Target, the bacterial CRISPR-associated endoribonuclease Cas2: MDKYTRHFLVIYDIREPRRLRHIAKIMESCGRRVQKSVFEVEAPVYIINQMKSRIRDVLEEEDFVAIFKICERDWQKQVKFGPAEFMKEFEDRPFLIL

Starting antibody Fv: VH: QVQLVESGGGVVQPGRSLRLSCAASGFTINSYHMHWVRQTPDRGLEWVAIILHTNGMKFYADSVKGRFTISRDNYKNTLYLQMNSLRAEDTAVYFCARATYYEEDDEYFEYWGQGTLVTVSS VL: DIQMTQSPSTLSASVGDRVTITCRASQSIGELLAWYQQKPGKAPKLLIYKASKLQTGVPSRFSGSGSGTEFTLTISGLQPDDFVTYYCLQSFGAKTFGQGTKVEIK

Modelled complex:
Amino acid sequence: MDKYTRHFLVIYDIREPRRLRHIAKIMESCGRRVQKSVFEVEAPVYIINQMKSRIRDVLEEEDFVAIFKICERDWQKQVKFGPAEFMKEFEDRPFLIL
Amino acid sequence: QVQLVESGGGVVQPGRSLRLSCAASGFTINSYHMHWVRQTPDRGLEWVAIILHTNGMKFYADSVKGRFTISRDNYKNTLYLQMNSLRAEDTAVYFCARATYYEEDDEYFEYWGQGTLVTVSS
Amino acid sequence: DIQMTQSPSTLSASVGDRVTITCRASQSIGELLAWYQQKPGKAPKLLIYKASKLQTGVPSRFSGSGSGTEFTLTISGLQPDDFVTYYCLQSFGAKTFGQGTKVEIK
């Protein structure tokens, strides 16, 4: 089984509208939007490193970005609640509806 | 035996389009990340694009983003590169390459095709 | 992007010589560097991966070393078929190749 891709969660708070749109475009090219400023990324680490570099080139001191690597074991154990459309995009994942 | 065979190269005018193919044999193309890499005598080797086998996401070098599209046909076991709005600087030999991982971060190009020449000239 | 600088660009040597080719990265890339050999009219061939690991079927006269920003490919006892071009490739970020080193017969 090929384990070359990694799972990342990216959250951001960008204070200026043009930079916000620029960050959003970077994230849309690399991952799947989960919330307004939250993305999941599943890619090889070198793609993630390029993404980090592109984000860094846009940021100013008042902006915030956090990137969390999630190991495969914890990724497989994720639980999500939400609209059926959101759940459908992750059909291959077990989840609980409470 | 792993083999990659590119085709579809030729001479085209600037602004035109061309589609390259890479027929794979000896492995299933959707089990590996697949790449295009190009080469010119004066600029050397340049990575162009990747398609991920795990989720189908596509990534491009900045020099071709918006103009080139990588894709695959798993039934035909073939990788494609659609090249639109071609420029003189796109003139190169184009290789398809199969990535192999050794450890969590270590990816390298283990298998390459023979290359196909694309010449963009007015 | 991470820039890879190879030196020298051209190297003159004789059969039997020991030669060293260097790649320098613009930032630390750990050990995520590969060396490729390319004969004229052919696709590149992988020689070394993870800076120092010899690919299967590659003669033991090839060796690699380094980490961080400085890497070397050493060819001990050059053979006639080794007078070709060598490239390094980093895979820490968006993949970039060095510009190549042509090894020529003196």

The site centres on a target helix bearing Y46, N49, Q50 and R54, flanked by E42 to P44 and the N-terminal segment. Antibody residues carry H: (heavy) or L: (light), target residues have no prefix, and numbering is sequential along each chain. All structures and binding changes here come from computation, and none has been checked by experiment.

Problem 1. How do H:H53T in CDR-H2 and L:S91Y in CDR-L3 fare together?

Solution. The pair ranks lower, so the starting design remains the incumbent, the best so far. H:H53 has no stable partner, and L:S91 only grazes Y46. The variant cannot be placed reliably on the target, leaving the cause unclear.

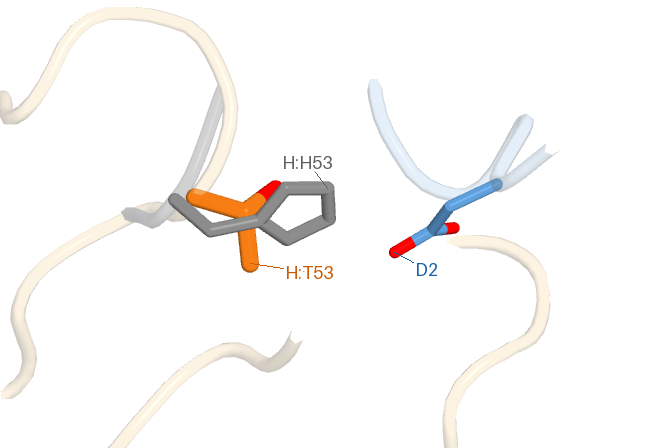
H:H53T overlaid on the earlier pose, with the old side chain gray, the new one orange and target D2 blue. Here and below, any dashes link polar atoms that lie close in one sampled model; the discussion ignores those that don't recur across predictions.

Problem 2. What comes of adding a methyl group to CDR-L3 with L:G93A?

Solution. The variant is predicted to bind better and becomes the incumbent. Glycine merely brushes Y46 and N49, whereas alanine rests against N49 and Q50, plausibly filling a small gap. Elsewhere, L:A94 gains a backbone-to-backbone hydrogen bond with Y46, and H:T54 meets D2.

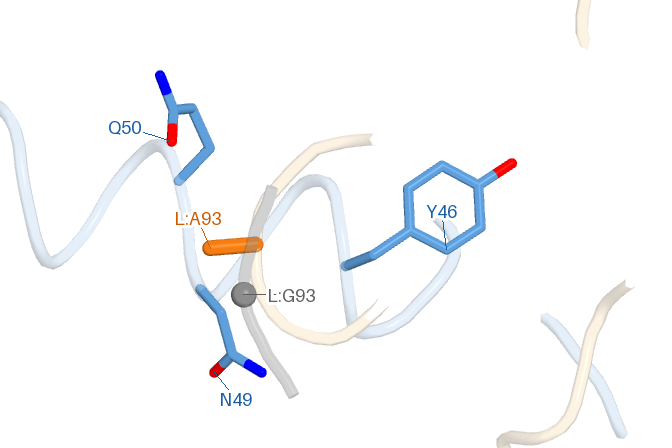
L:G93A beside target Y46, N49 and Q50.

Problem 3. This round puts an acid into CDR-H1 with H:S31D. What follows?

Solution. The ranking is essentially unchanged, and the incumbent stays. Neither side chain keeps contact with the target, so the charge probably has little to act on.

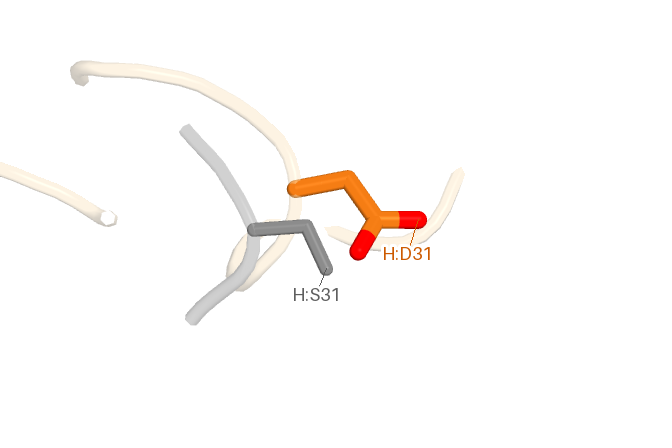
H:S31D, with no target residue near enough to draw.

Problem 4. What does removing a methyl group from CDR-L3 with L:A94G do?

Solution. It ranks higher and is carried forward. Glycine gives up packing with Q50 but retains the backbone bond to Y46. L:D1 trades a hydrogen bond to Q50 for a salt bridge with R54, H:E104 reaches R6, and H:L52 leaves A43. The smaller, more flexible residue may let the whole interface resettle.

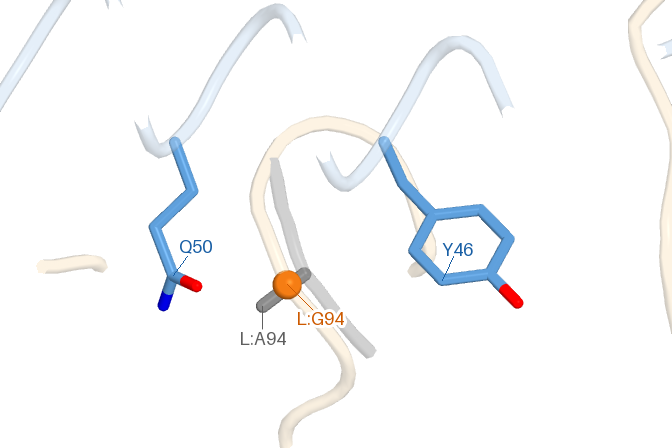
L:A94G with target Y46 and Q50.

Problem 5. Where does H:H33R in CDR-H1, combined with L:F92L in CDR-L3, rank?

Solution. Lower than the incumbent, so both are dropped. Arginine lies against P44 and forfeits histidine's hydrogen bond to D2. Leucine keeps the backbone bond to N49 without phenylalanine's packing, and H:E104 loses its packing against R6. Either substitution could be responsible.

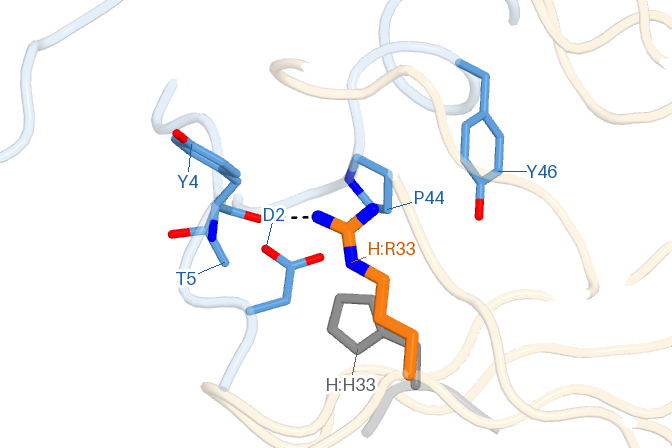
H:H33R among target D2, Y4, T5, P44 and Y46.

Problem 6. How does the design respond to H:I50R in CDR-H2 plus L:K95Y in CDR-L3?

Solution. It is predicted to bind far worse, and the incumbent stands. Both original residues border Y46, H:I50 lightly and L:K95 closely. Bulkier replacements might crowd that tyrosine, but the variant has no dependable pose to confirm this.

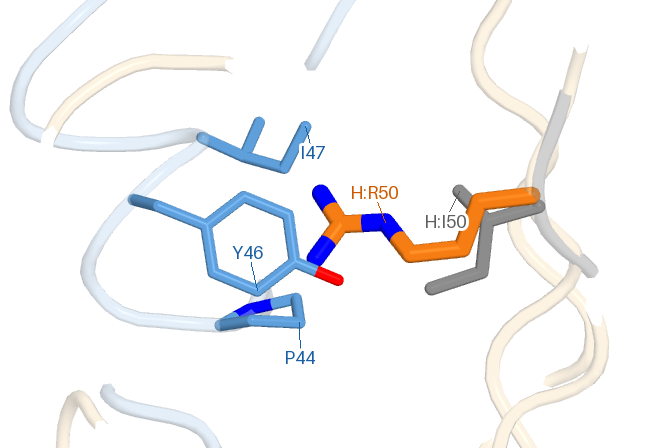
H:I50R overlaid on the earlier pose, near target P44, Y46 and I47.

Problem 7. What happens when L:F92H puts a smaller, polar ring into CDR-L3?

Solution. Predicted binding holds about level, and phenylalanine stays. Histidine preserves the backbone hydrogen bond to N49 while losing the packing against it, which suggests that this packing is dispensable, at least with a ring present.

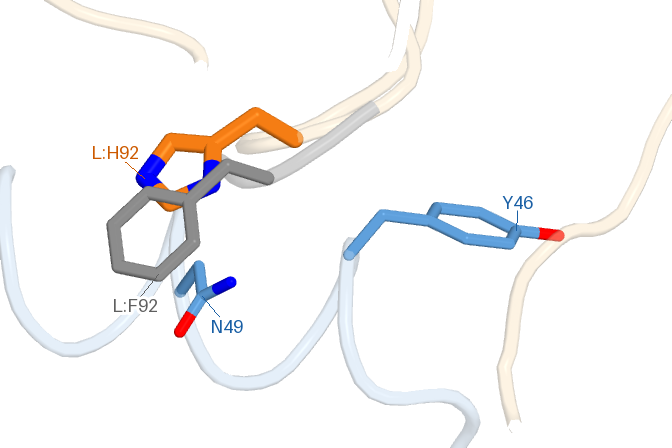
L:F92H next to target Y46 and N49.

Problem 8. H:K58Q removes a positive charge from CDR-H2. What is the result?

Solution. The round is roughly a tie, and the substitution is not kept. Lysine only skims S29 and glutamine finds no lasting contact, as expected of a peripheral position.

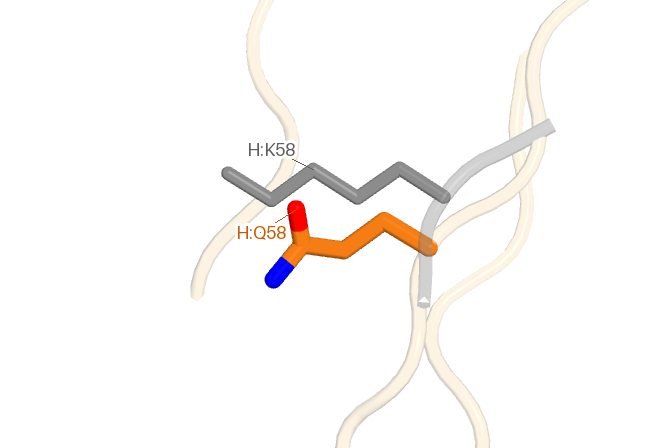
H:K58Q, with no target residue within drawing range.

Problem 9. How do H:L52H in CDR-H2 and H:D105S in CDR-H3 compare with the incumbent?

Solution. Together they rank lower and are discarded. Histidine exchanges leucine's contact with P44 for packing and a hydrogen bond at T5. Serine, just brushing Y4, loses aspartate's salt bridge to R6. H:E104 also lets go of R6, and H:T54 of D2. The lost salt bridges may outweigh new contacts from H:N55 to F90 and E91 and from H:M57 to F90, though neither substitution is tested alone.

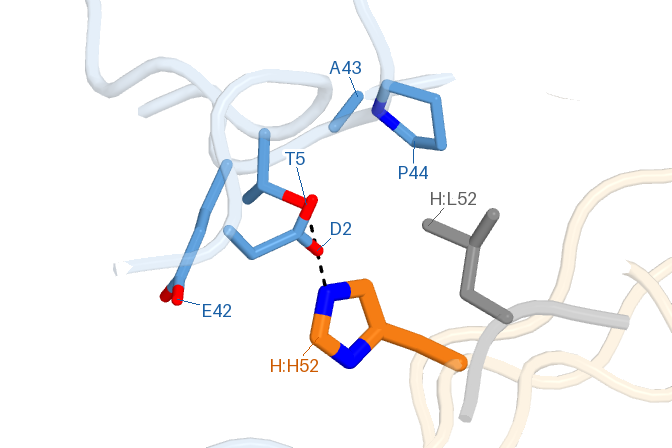
H:L52H with target D2, T5, E42, A43 and P44.

Problem 10. What is the effect of H:N55R in CDR-H2 alongside L:F92Y in CDR-L3?

Solution. This variant is predicted to bind better, and both substitutions join the incumbent. Asparagine touches E42 and hydrogen-bonds to its backbone, whereas arginine forms a salt bridge with E42 and leans on D92, albeit near the positive R32. Tyrosine keeps phenylalanine's contacts with N49, while H:E104 loses packing against R6. The new charge pair is a plausible source of the gain, but the hydroxyl could also contribute.

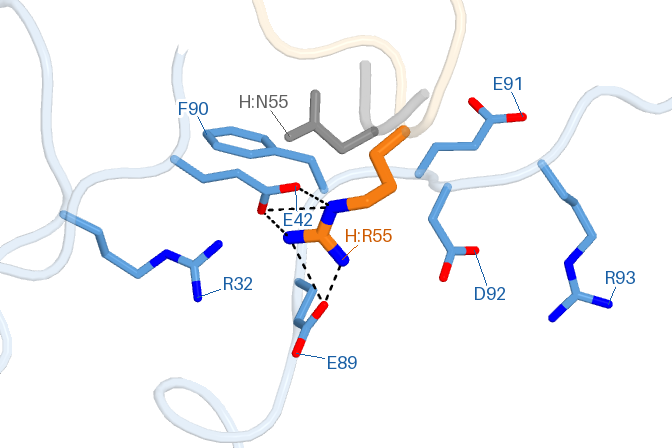
H:N55R, with the old binder overlaid on the new pose, near target R32, E42 and E89 to R93.

Problem 11. CDR-H2 now receives both H:T54G and H:M57R. How does it fare?

Solution. The design ranks lower, so neither is retained. Glycine loses threonine's contact with D2, and arginine replaces methionine's packing against F90 with a position near R32. Lost packing and charge repulsion are both reasonable explanations.

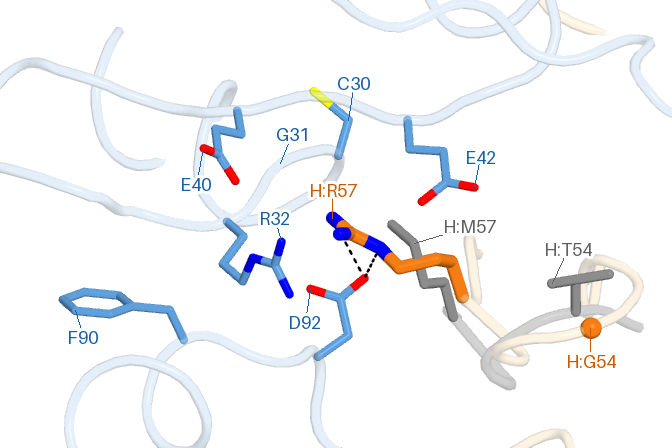
H:M57R and H:T54G with target residues including R32, E42, F90 and D92.

Problem 12. What does swapping a ring for an acid in CDR-H3, H:Y101D, bring?

Solution. Worse predicted binding, so tyrosine stays. Aspartate still lies against Y4 and even adds a backbone hydrogen bond to it, so the contacts do not explain the result. Partly burying a charge may carry a cost.

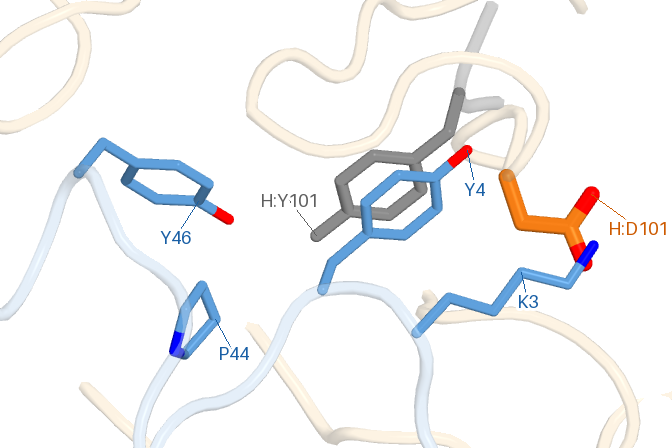
H:Y101D amid target K3, Y4, P44 and Y46.

Problem 13. This round pairs H:H33N in CDR-H1 with H:H53D in CDR-H2. Where does it land?

Solution. About even with the incumbent, which remains. H:33 goes from hydrogen-bonding D2 to scarcely reaching it, and H:53 from touching D2 to placing a like charge beside it. Meanwhile, H:K65 is no longer close to the positive R54. That relief may compensate, or the D2 contacts may matter little.

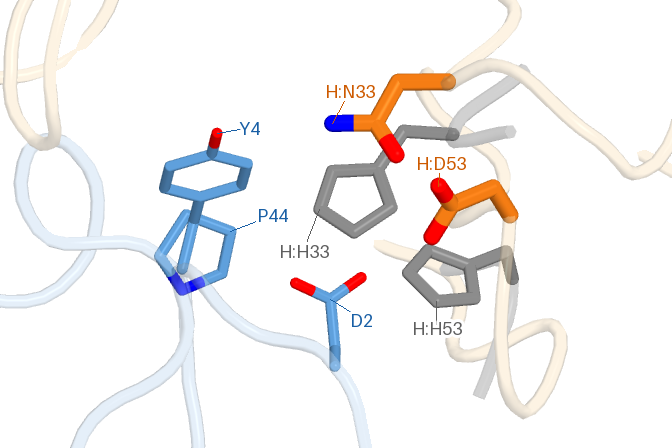
H:H33N and H:H53D with target D2, Y4 and P44.

Problem 14. How does a branched aliphatic side chain, L:Y92I, perform in CDR-L3?

Solution. It ranks far lower and is rejected. The backbone bond to N49 survives, but the packing goes. Histidine loses that packing in round 7 without a clear penalty, so the likelier cause is shape: isoleucine lacks a flat ring and branches close to the backbone.

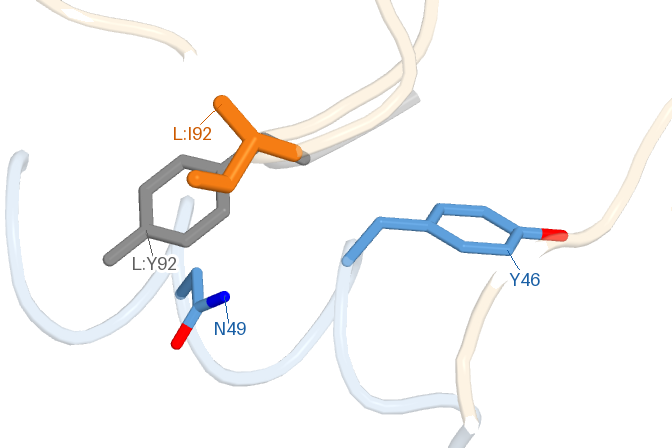
L:Y92I beside target Y46 and N49.

Problem 15. What follows from H:E107N, a shorter, neutral side chain in CDR-H3?

Solution. The variant is predicted to bind far worse, and glutamate stays. Glutamate hydrogen-bonds to Y46 and nestles against it, while asparagine hardly makes contact. Reach and a strong hydrogen-bond acceptor probably both matter.

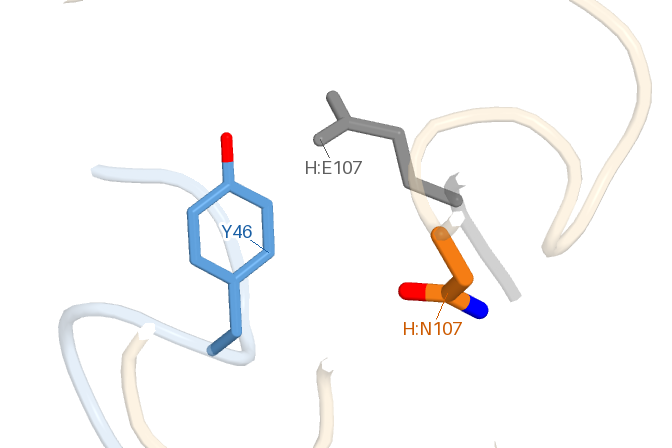
H:E107N facing target Y46.

The best design is the incumbent from round 10, carrying L:G93A, L:A94G, H:N55R and L:F92Y: VH: QVQLVESGGGVVQPGRSLRLSCAASGFTINSYHMHWVRQTPDRGLEWVAIILHTRGMKFYADSVKGRFTISRDNYKNTLYLQMNSLRAEDTAVYFCARATYYEEDDEYFEYWGQGTLVTVSS VL: DIQMTQSPSTLSASVGDRVTITCRASQSIGELLAWYQQKPGKAPKLLIYKASKLQTGVPSRFSGSGSGTEFTLTISGLQPDDFVTYYCLQSYAGKTFGQGTKVEIK

It ranks far higher than the start, with moderate confidence in its modelled interface.

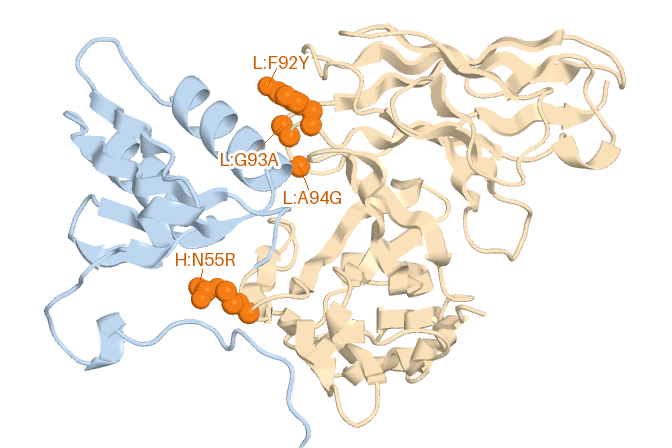
The final complex, with the target pale blue, the binder pale orange and side chains that differ from the start as orange spheres.

The predictions favor a binder fitted closely around Y46 and N49. That means glutamate at H:107, an aromatic ring at L:92, alanine at L:93 and glycine at L:94, with tyrosine at H:101 against Y4. Evidence from paired substitutions is less direct, but supports H:I50 and L:K95 beside Y46, hydrophobic H:L52 and H:M57 against P44 and F90, and complementary charges, with H:R55 facing E42 and CDR-H3 acids facing R6.

The predictions argue against isoleucine at L:92, asparagine at H:107 and aspartate at H:101. More tentatively, they discourage adding bulk around Y46, or placing a positive charge near R32 without an acidic partner.